# Substitutions in a nanobody against a CPCC domain-containing protein

Target, a cysteine-rich CPCC domain-containing protein from Corallincola (possibly one domain of it): MQCPCCDYFTLDQRDRYEICPVCYWEDEPLLDEREASSANLGMALADARINFLAIGACYPSMKKHVLAESKRSMFQHIQRPVVVPKERFSS

Starting nanobody, numbered sequentially along the chain: QVQLVESGGGLVQAGGSLRLSCAASGRTLSLYTVGWFRQAPGKERESVAAIIPVSGETHYADSVKGRFTISRDNSKNTVYLQMNSLKPEDTAVYYCAAGRIRDPLDEERYRYWGQGTQVTVSS

All structures and binding effects here were predicted by evaluating computer-built interfaces, and none was measured.

## I52G

The first mutant replaced I52, a residue in the nanobody's CDR2 that had no stable contact with the target. Predicted binding was weaker, so the starting design remained the parent sequence.

The mutant could not be placed reliably on the target, and no lost contact accounted for the result. Glycine frees the backbone and removes hydrophobic bulk, so it may have loosened the loop.

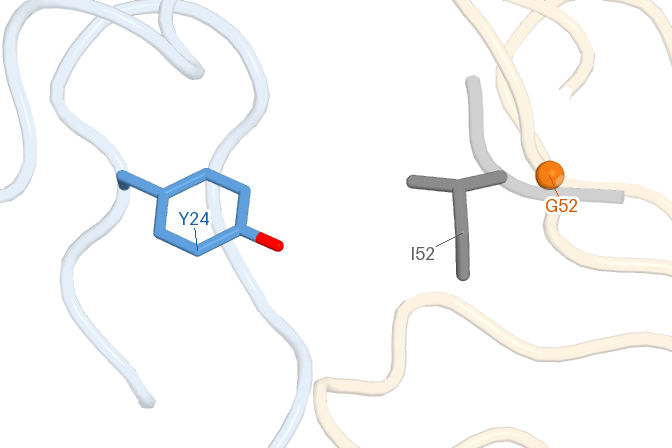
I52G is shown near target Y24, with the old side chain in gray, the new residue in orange and the target in blue. These views use one predicted model apiece and draw its polar contacts as dashes; only those that persist from model to model count as bonds in the text.

## I52G+P53L+I101T

This mutant combined I52G with P53L in CDR2 and I101T in CDR3. Neither I52 nor P53 had held a steady contact, and I101 only grazed target I19 and Y24. Predicted affinity rose sharply, and the mutant became the parent sequence.

L53 settled against target I19, P21 and Y24, a largely nonpolar patch well suited to leucine. G52 made no lasting contact, and T101 just brushed I19. Elsewhere in the nanobody, L31 and V54 gained packing on target P21 and S55 gained a hydrogen bond to target H65, while Y112 stopped packing on target D12. The leucine was a plausible contributor, but this mutant alone could not apportion the credit.

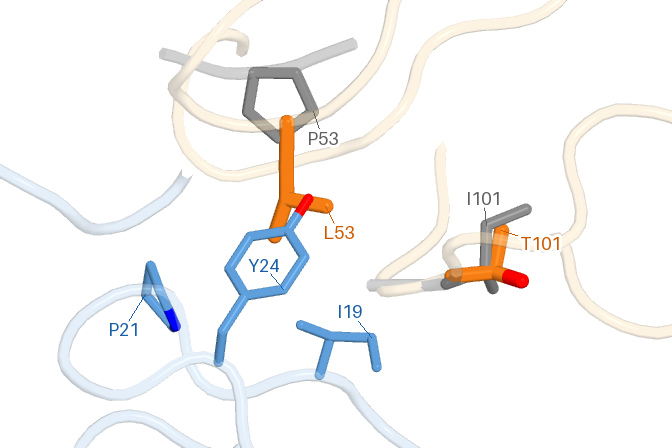
P53L and I101T are shown with target I19, P21 and Y24.

## Y32H

In CDR1, Y32 formed a hydrogen bond with D12, an acidic residue in a target loop. Substituting histidine was predicted to destabilize the complex severely, and the tyrosine was kept.

No dependable binding geometry emerged. Histidine can also donate a hydrogen bond, but it is shorter and may not have reached the carboxylate as the tyrosine hydroxyl did.

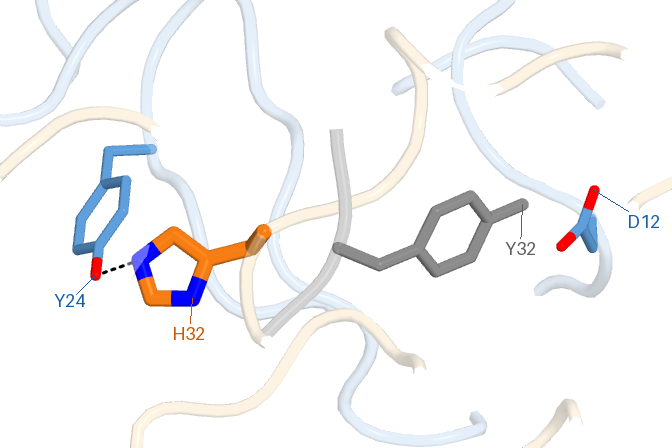
Y32H is shown with target D12 and Y24.

## L53P

This substitution restored the original proline in CDR2, where L53 rested on target I19, P21 and Y24. The mutant was expected to be a much weaker binder, so L53 stayed.

Its position on the target was uncertain. Because G52 and T101 were still present, the comparison isolated the leucine and showed that the parent sequence's predicted advantage depended on it. Proline probably could not cover the same patch, and it also restricts the backbone.

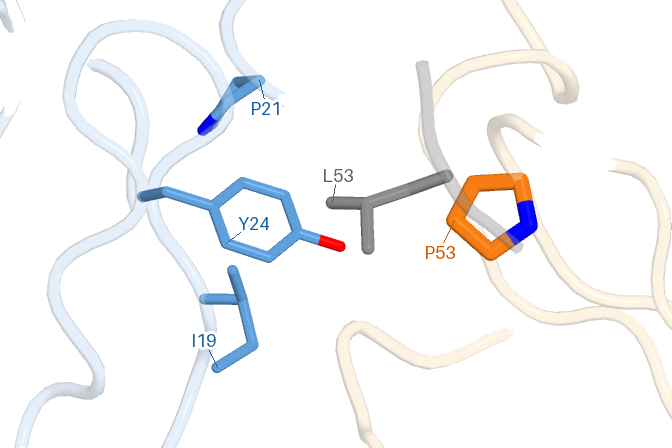
L53P is shown with target I19, P21 and Y24.

## R100Y

R100 in CDR3 packed against target E18 and P21 and hydrogen-bonded to the backbone of T10. Its own backbone also paired with that of I19, in a target strand. With tyrosine here, the modelled interface deteriorated greatly, and the substitution was dropped.

Y100 retained both hydrogen bonds and packed more widely, against target T10, L11, D12, E18, I19 and P21. Nanobody Y112 also regained its packing on D12. In CDR2, however, V54 lost touch with target H65 and V66, and S55 lost its bond to H65. The ring may have shifted the nanobody, and it removed a positive charge near acidic D12 and E18. Broader local contact did not ensure a better prediction.

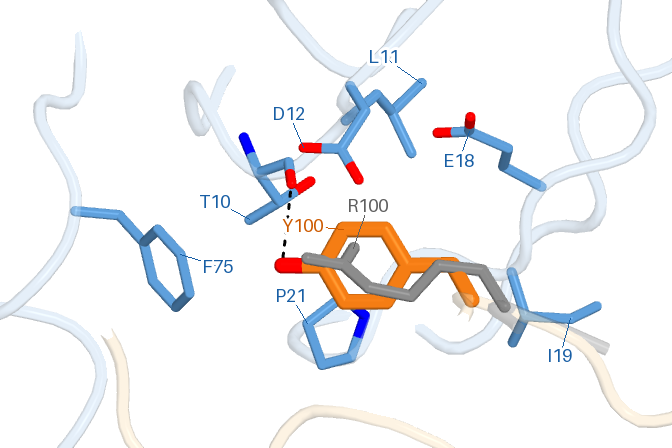
R100Y is shown with target T10, L11, D12, E18, I19, P21 and F75.

## R100S

Serine was next put in place of R100, with its contacts to target T10, E18, I19 and P21. Predicted binding was far weaker, and the parent sequence was unchanged.

The model found no convincing placement. Serine could in principle preserve the backbone pairing with I19, but it offers neither arginine's reach nor its charge.

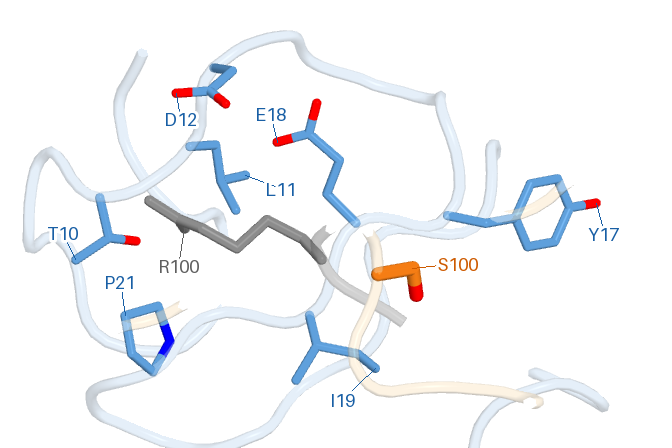
R100S, overlaid on the parent sequence's pose, is shown with target T10, L11, D12, Y17, E18, I19 and P21.

## R100E

Glutamate reversed the charge of R100, which lay against target E18 and P21 and bonded to the T10 and I19 backbones. Predicted affinity fell steeply, so arginine was retained.

How this mutant would sit remained unclear, though its carboxylate might be repelled by target D12 and E18. Aromatic, small polar and acidic replacements had all fared poorly, suggesting that this site favored a long, positively charged side chain.

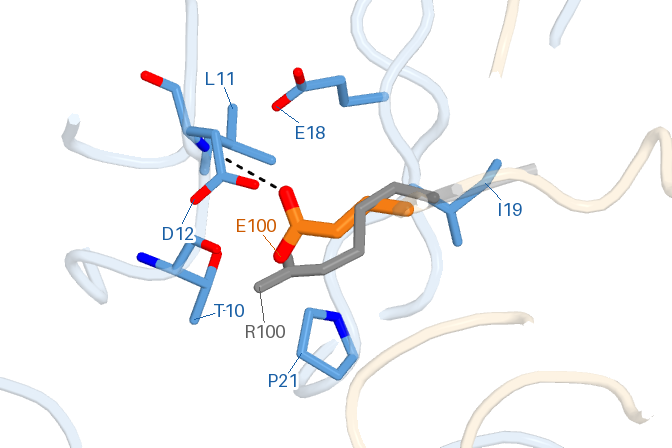
R100E is shown with target T10, L11, D12, E18, I19 and P21.

## L53P+R100S+E108R

Here L53P and R100S were joined by E108R in CDR3. L53 had covered target I19, P21 and Y24, R100 had engaged T10, E18, I19 and P21, and E108 had no persistent partner. The combination was predicted to destabilize the complex greatly and was set aside.

No reliable complex was obtained. L53P and R100S had each been damaging alone, so the result showed only that E108R did not rescue the pair.

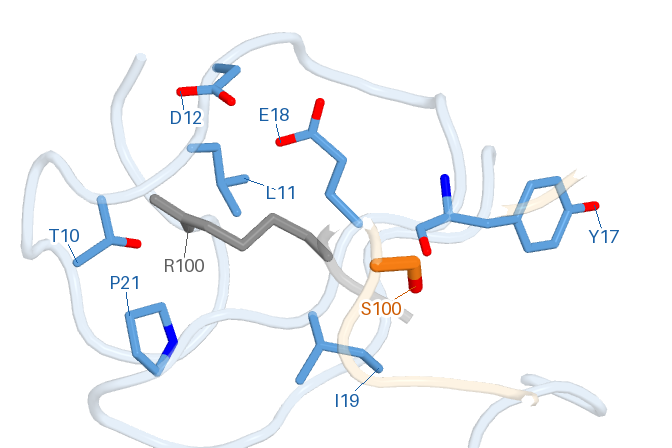
R100S from this combination, overlaid on the parent sequence's pose, is shown with target T10, L11, D12, Y17, E18, I19 and P21.

## R109Y

R109 in CDR3 packed on target Y17 and formed a salt bridge with E26, both strand residues. The tyrosine mutant was expected to be a far weaker binder and was not carried forward.

Its binding geometry was unresolved. An aromatic ring might pack on Y17, but a neutral side chain cannot replace the charge pairing with E26.

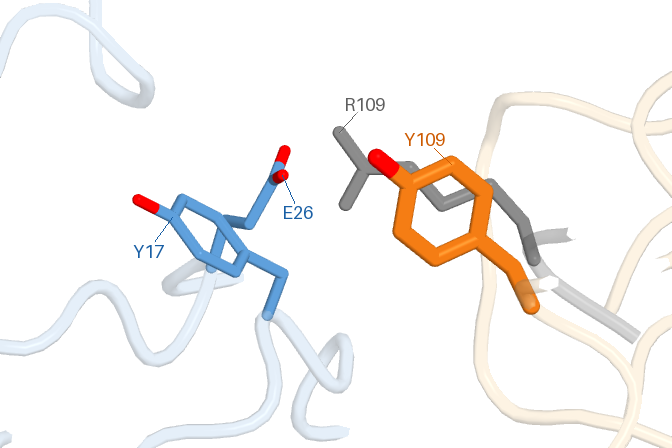
R109Y is shown with target Y17 and E26.

## S55P

S55 in CDR2 hydrogen-bonded to H65, in a target helix. Proline made predicted binding much weaker, and the serine stayed.

The mutant had no well-defined position on the target. Proline lacks both a hydroxyl and a backbone NH, and its rigid ring may have distorted the turn that presented nanobody L53 and V54.

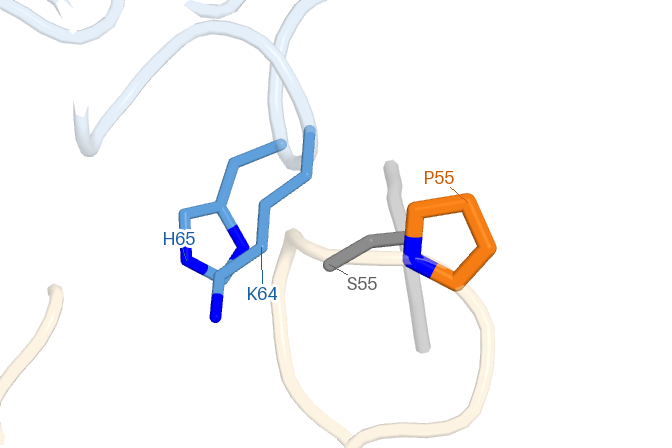
S55P, overlaid on the parent sequence's pose, is shown with target K64 and H65.

## L53W

This substitution enlarged L53, the CDR2 residue lying on target I19, P21 and Y24. Predicted affinity fell, although less than with proline, and leucine was kept.

W53 packed on the same residues, and nanobody Y112 regained packing on target D12. However, neighboring V54 lost contact with target P21, V66 and L67. The patch apparently accepted a larger hydrophobic group only by displacing the adjacent part of the loop. Leucine seemed to offer more reach than proline without the crowding of tryptophan.

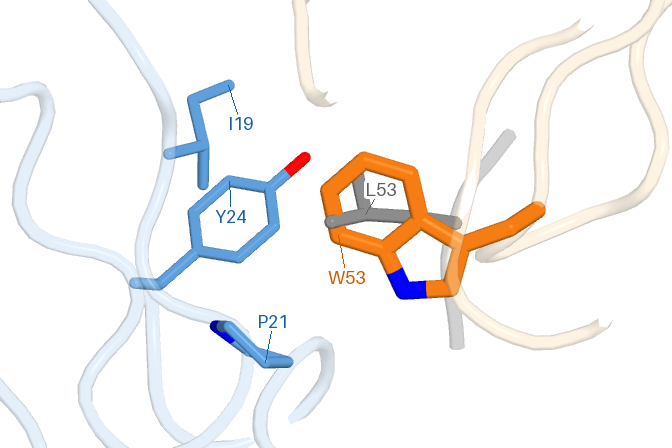
L53W is shown with target I19, P21 and Y24.

## R109L

Leucine replaced R109, which lay against target Y17 and paired with E26. The modelled interface deteriorated sharply, leaving the parent sequence in place.

No trustworthy arrangement was found. Like tyrosine, leucine offered packing surface without positive charge, which again pointed to the E26 salt bridge as the likely loss.

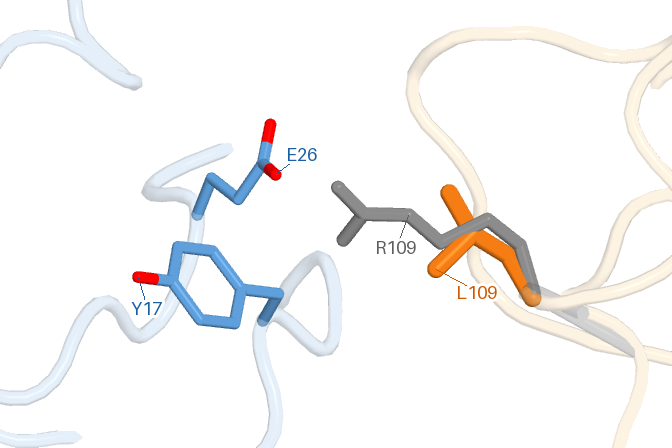
R109L, overlaid on the parent sequence's pose, is shown with target Y17 and E26.

## R27M

R27 in CDR1 formed a salt bridge with target D12. Methionine at this position was predicted to stabilize the complex, and the mutant became the parent sequence.

M27 had no steady partner on the target. In addition, nanobody V54 lost its packing on target L67, and R111 lost a hydrogen bond to target Q13. These contacts did not explain the gain. The salt bridge may have been worth little because nanobody Y32 and Y112 already supplied hydrogen bonds to D12.

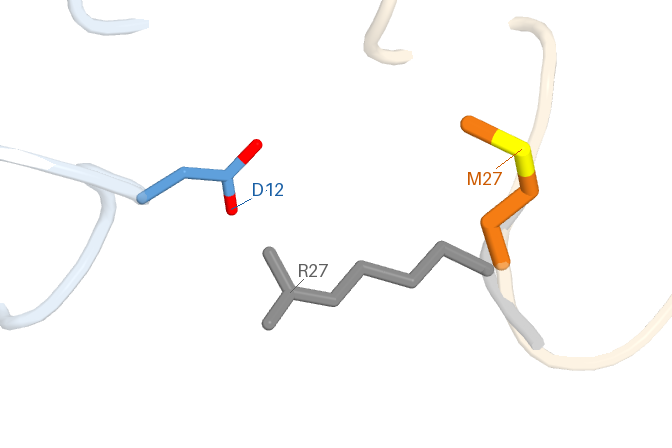
R27M is shown with target D12.

## V54N

In the parent sequence, V54 of CDR2 packed against target P21 and V66. The asparagine mutant was expected to be a stronger binder and took over as the parent sequence.

N54 hydrogen-bonded to the backbones of target P21 and H65 and packed on L67, while nanobody S55 gave up its bond to H65. The short amide probably satisfied backbone polar groups that valine's side chain could not, bridging two separate stretches of the target.

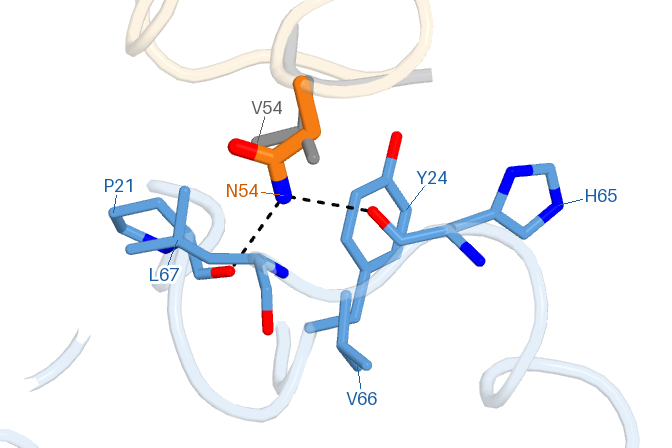
V54N is shown with target P21, Y24, H65, V66 and L67.

## Y32T+R111Q+Y112L

These substitutions changed Y32 in CDR1 and R111 and Y112 in CDR3. Both tyrosines hydrogen-bonded to target D12, with Y32 also packing on it, while R111 packed on Q13 and again formed a hydrogen bond to it. Predicted affinity dropped greatly, and none of the substitutions was kept.

The mutant could not be positioned with confidence. Threonine is much shorter than tyrosine and leucine has no hydroxyl, so D12 may have been left without partners. The individual effects could not be separated, although the Y32H result also suggested a need for tyrosine at position 32.

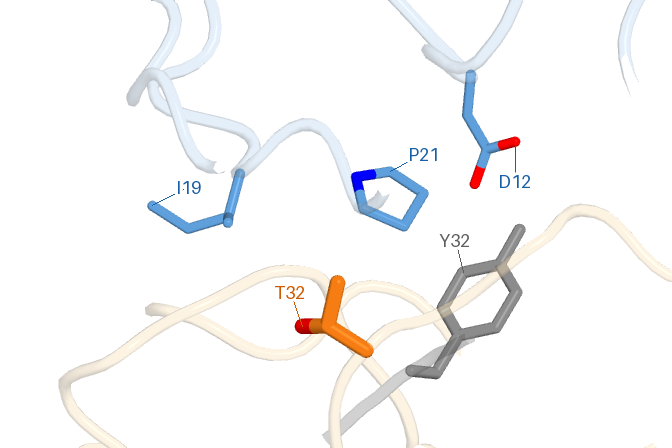
Y32T from this combination, overlaid on the parent sequence's pose, is shown with target D12, I19 and P21.

## N54H+R109I+R111Y

This mutant altered CDR2 and CDR3 together. N54 had bonded to the backbones of target P21 and H65 and touched L67, R109 had paired with E26, and R111 had both packed on and bonded to Q13. Predicted binding was far weaker, and the parent sequence was retained.

The resulting complex was too uncertain to yield contacts. R109I removed the positive charge, as the earlier substitutions there had, but the rings introduced at 54 and 111 could also have contributed.

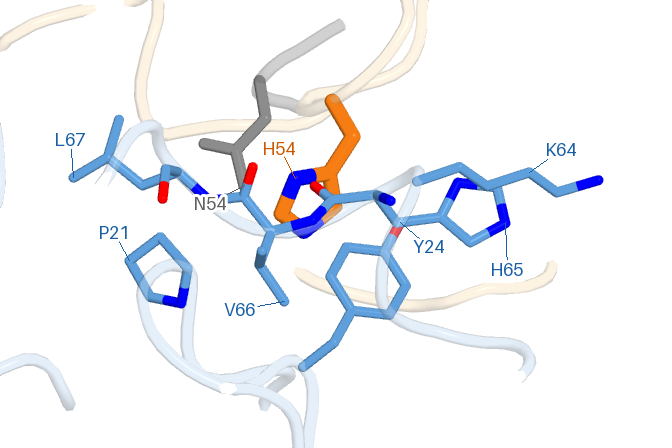
N54H from this combination, overlaid on the parent sequence's pose, is shown with target P21, Y24, K64, H65, V66 and L67.

## The best design and what the target favored

The best design carried R27M+I52G+P53L+V54N+I101T. It had a confidently modelled interface and was expected to be a much stronger binder than the starting nanobody.

Final sequence: QVQLVESGGGLVQAGGSLRLSCAASGMTLSLYTVGWFRQAPGKERESVAAIGLNSGETHYADSVKGRFTISRDNSKNTVYLQMNSLKPEDTAVYYCAAGRTRDPLDEERYRYWGQGTQVTVSS

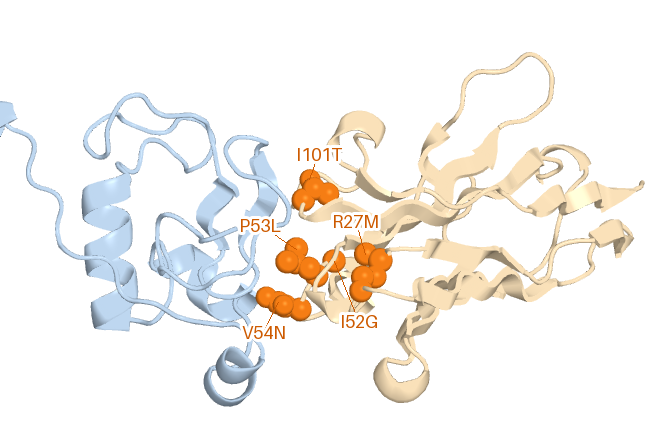
The whole final complex is shown with the target in pale blue, the nanobody in pale orange and the side chains that differ from the start as orange spheres.

The predictions favored a medium-sized hydrophobic residue, leucine, at nanobody position 53 against target I19, P21 and Y24. Next to it, they favored asparagine at 54 to bond with the target backbone at P21 and H65. Nanobody L31 extended the nonpolar contact over target P21, L67, M74 and F75, though it was never varied.

Around the target's acidic residues, the predictions favored arginine at 100 beside E18, arginine at 109 opposite E26, and tyrosine at 32 to reach D12. Nanobody Y112 and R111 also bonded to D12 and Q13, respectively, but were changed only in combinations. R102 packed on target I19 and Y24, paired with E26, and bonded to N40 and the A39 backbone. Neither it nor nanobody D103, which placed a like charge close to E26, was tested.

The predictions argued against proline at 53 or 55, tryptophan at 53, glycine at 52 on its own, a shorter side chain at 32, and loss of positive charge at 100 or 109. Position 27 did not need its charge, so the value of a salt bridge depended on where it sat.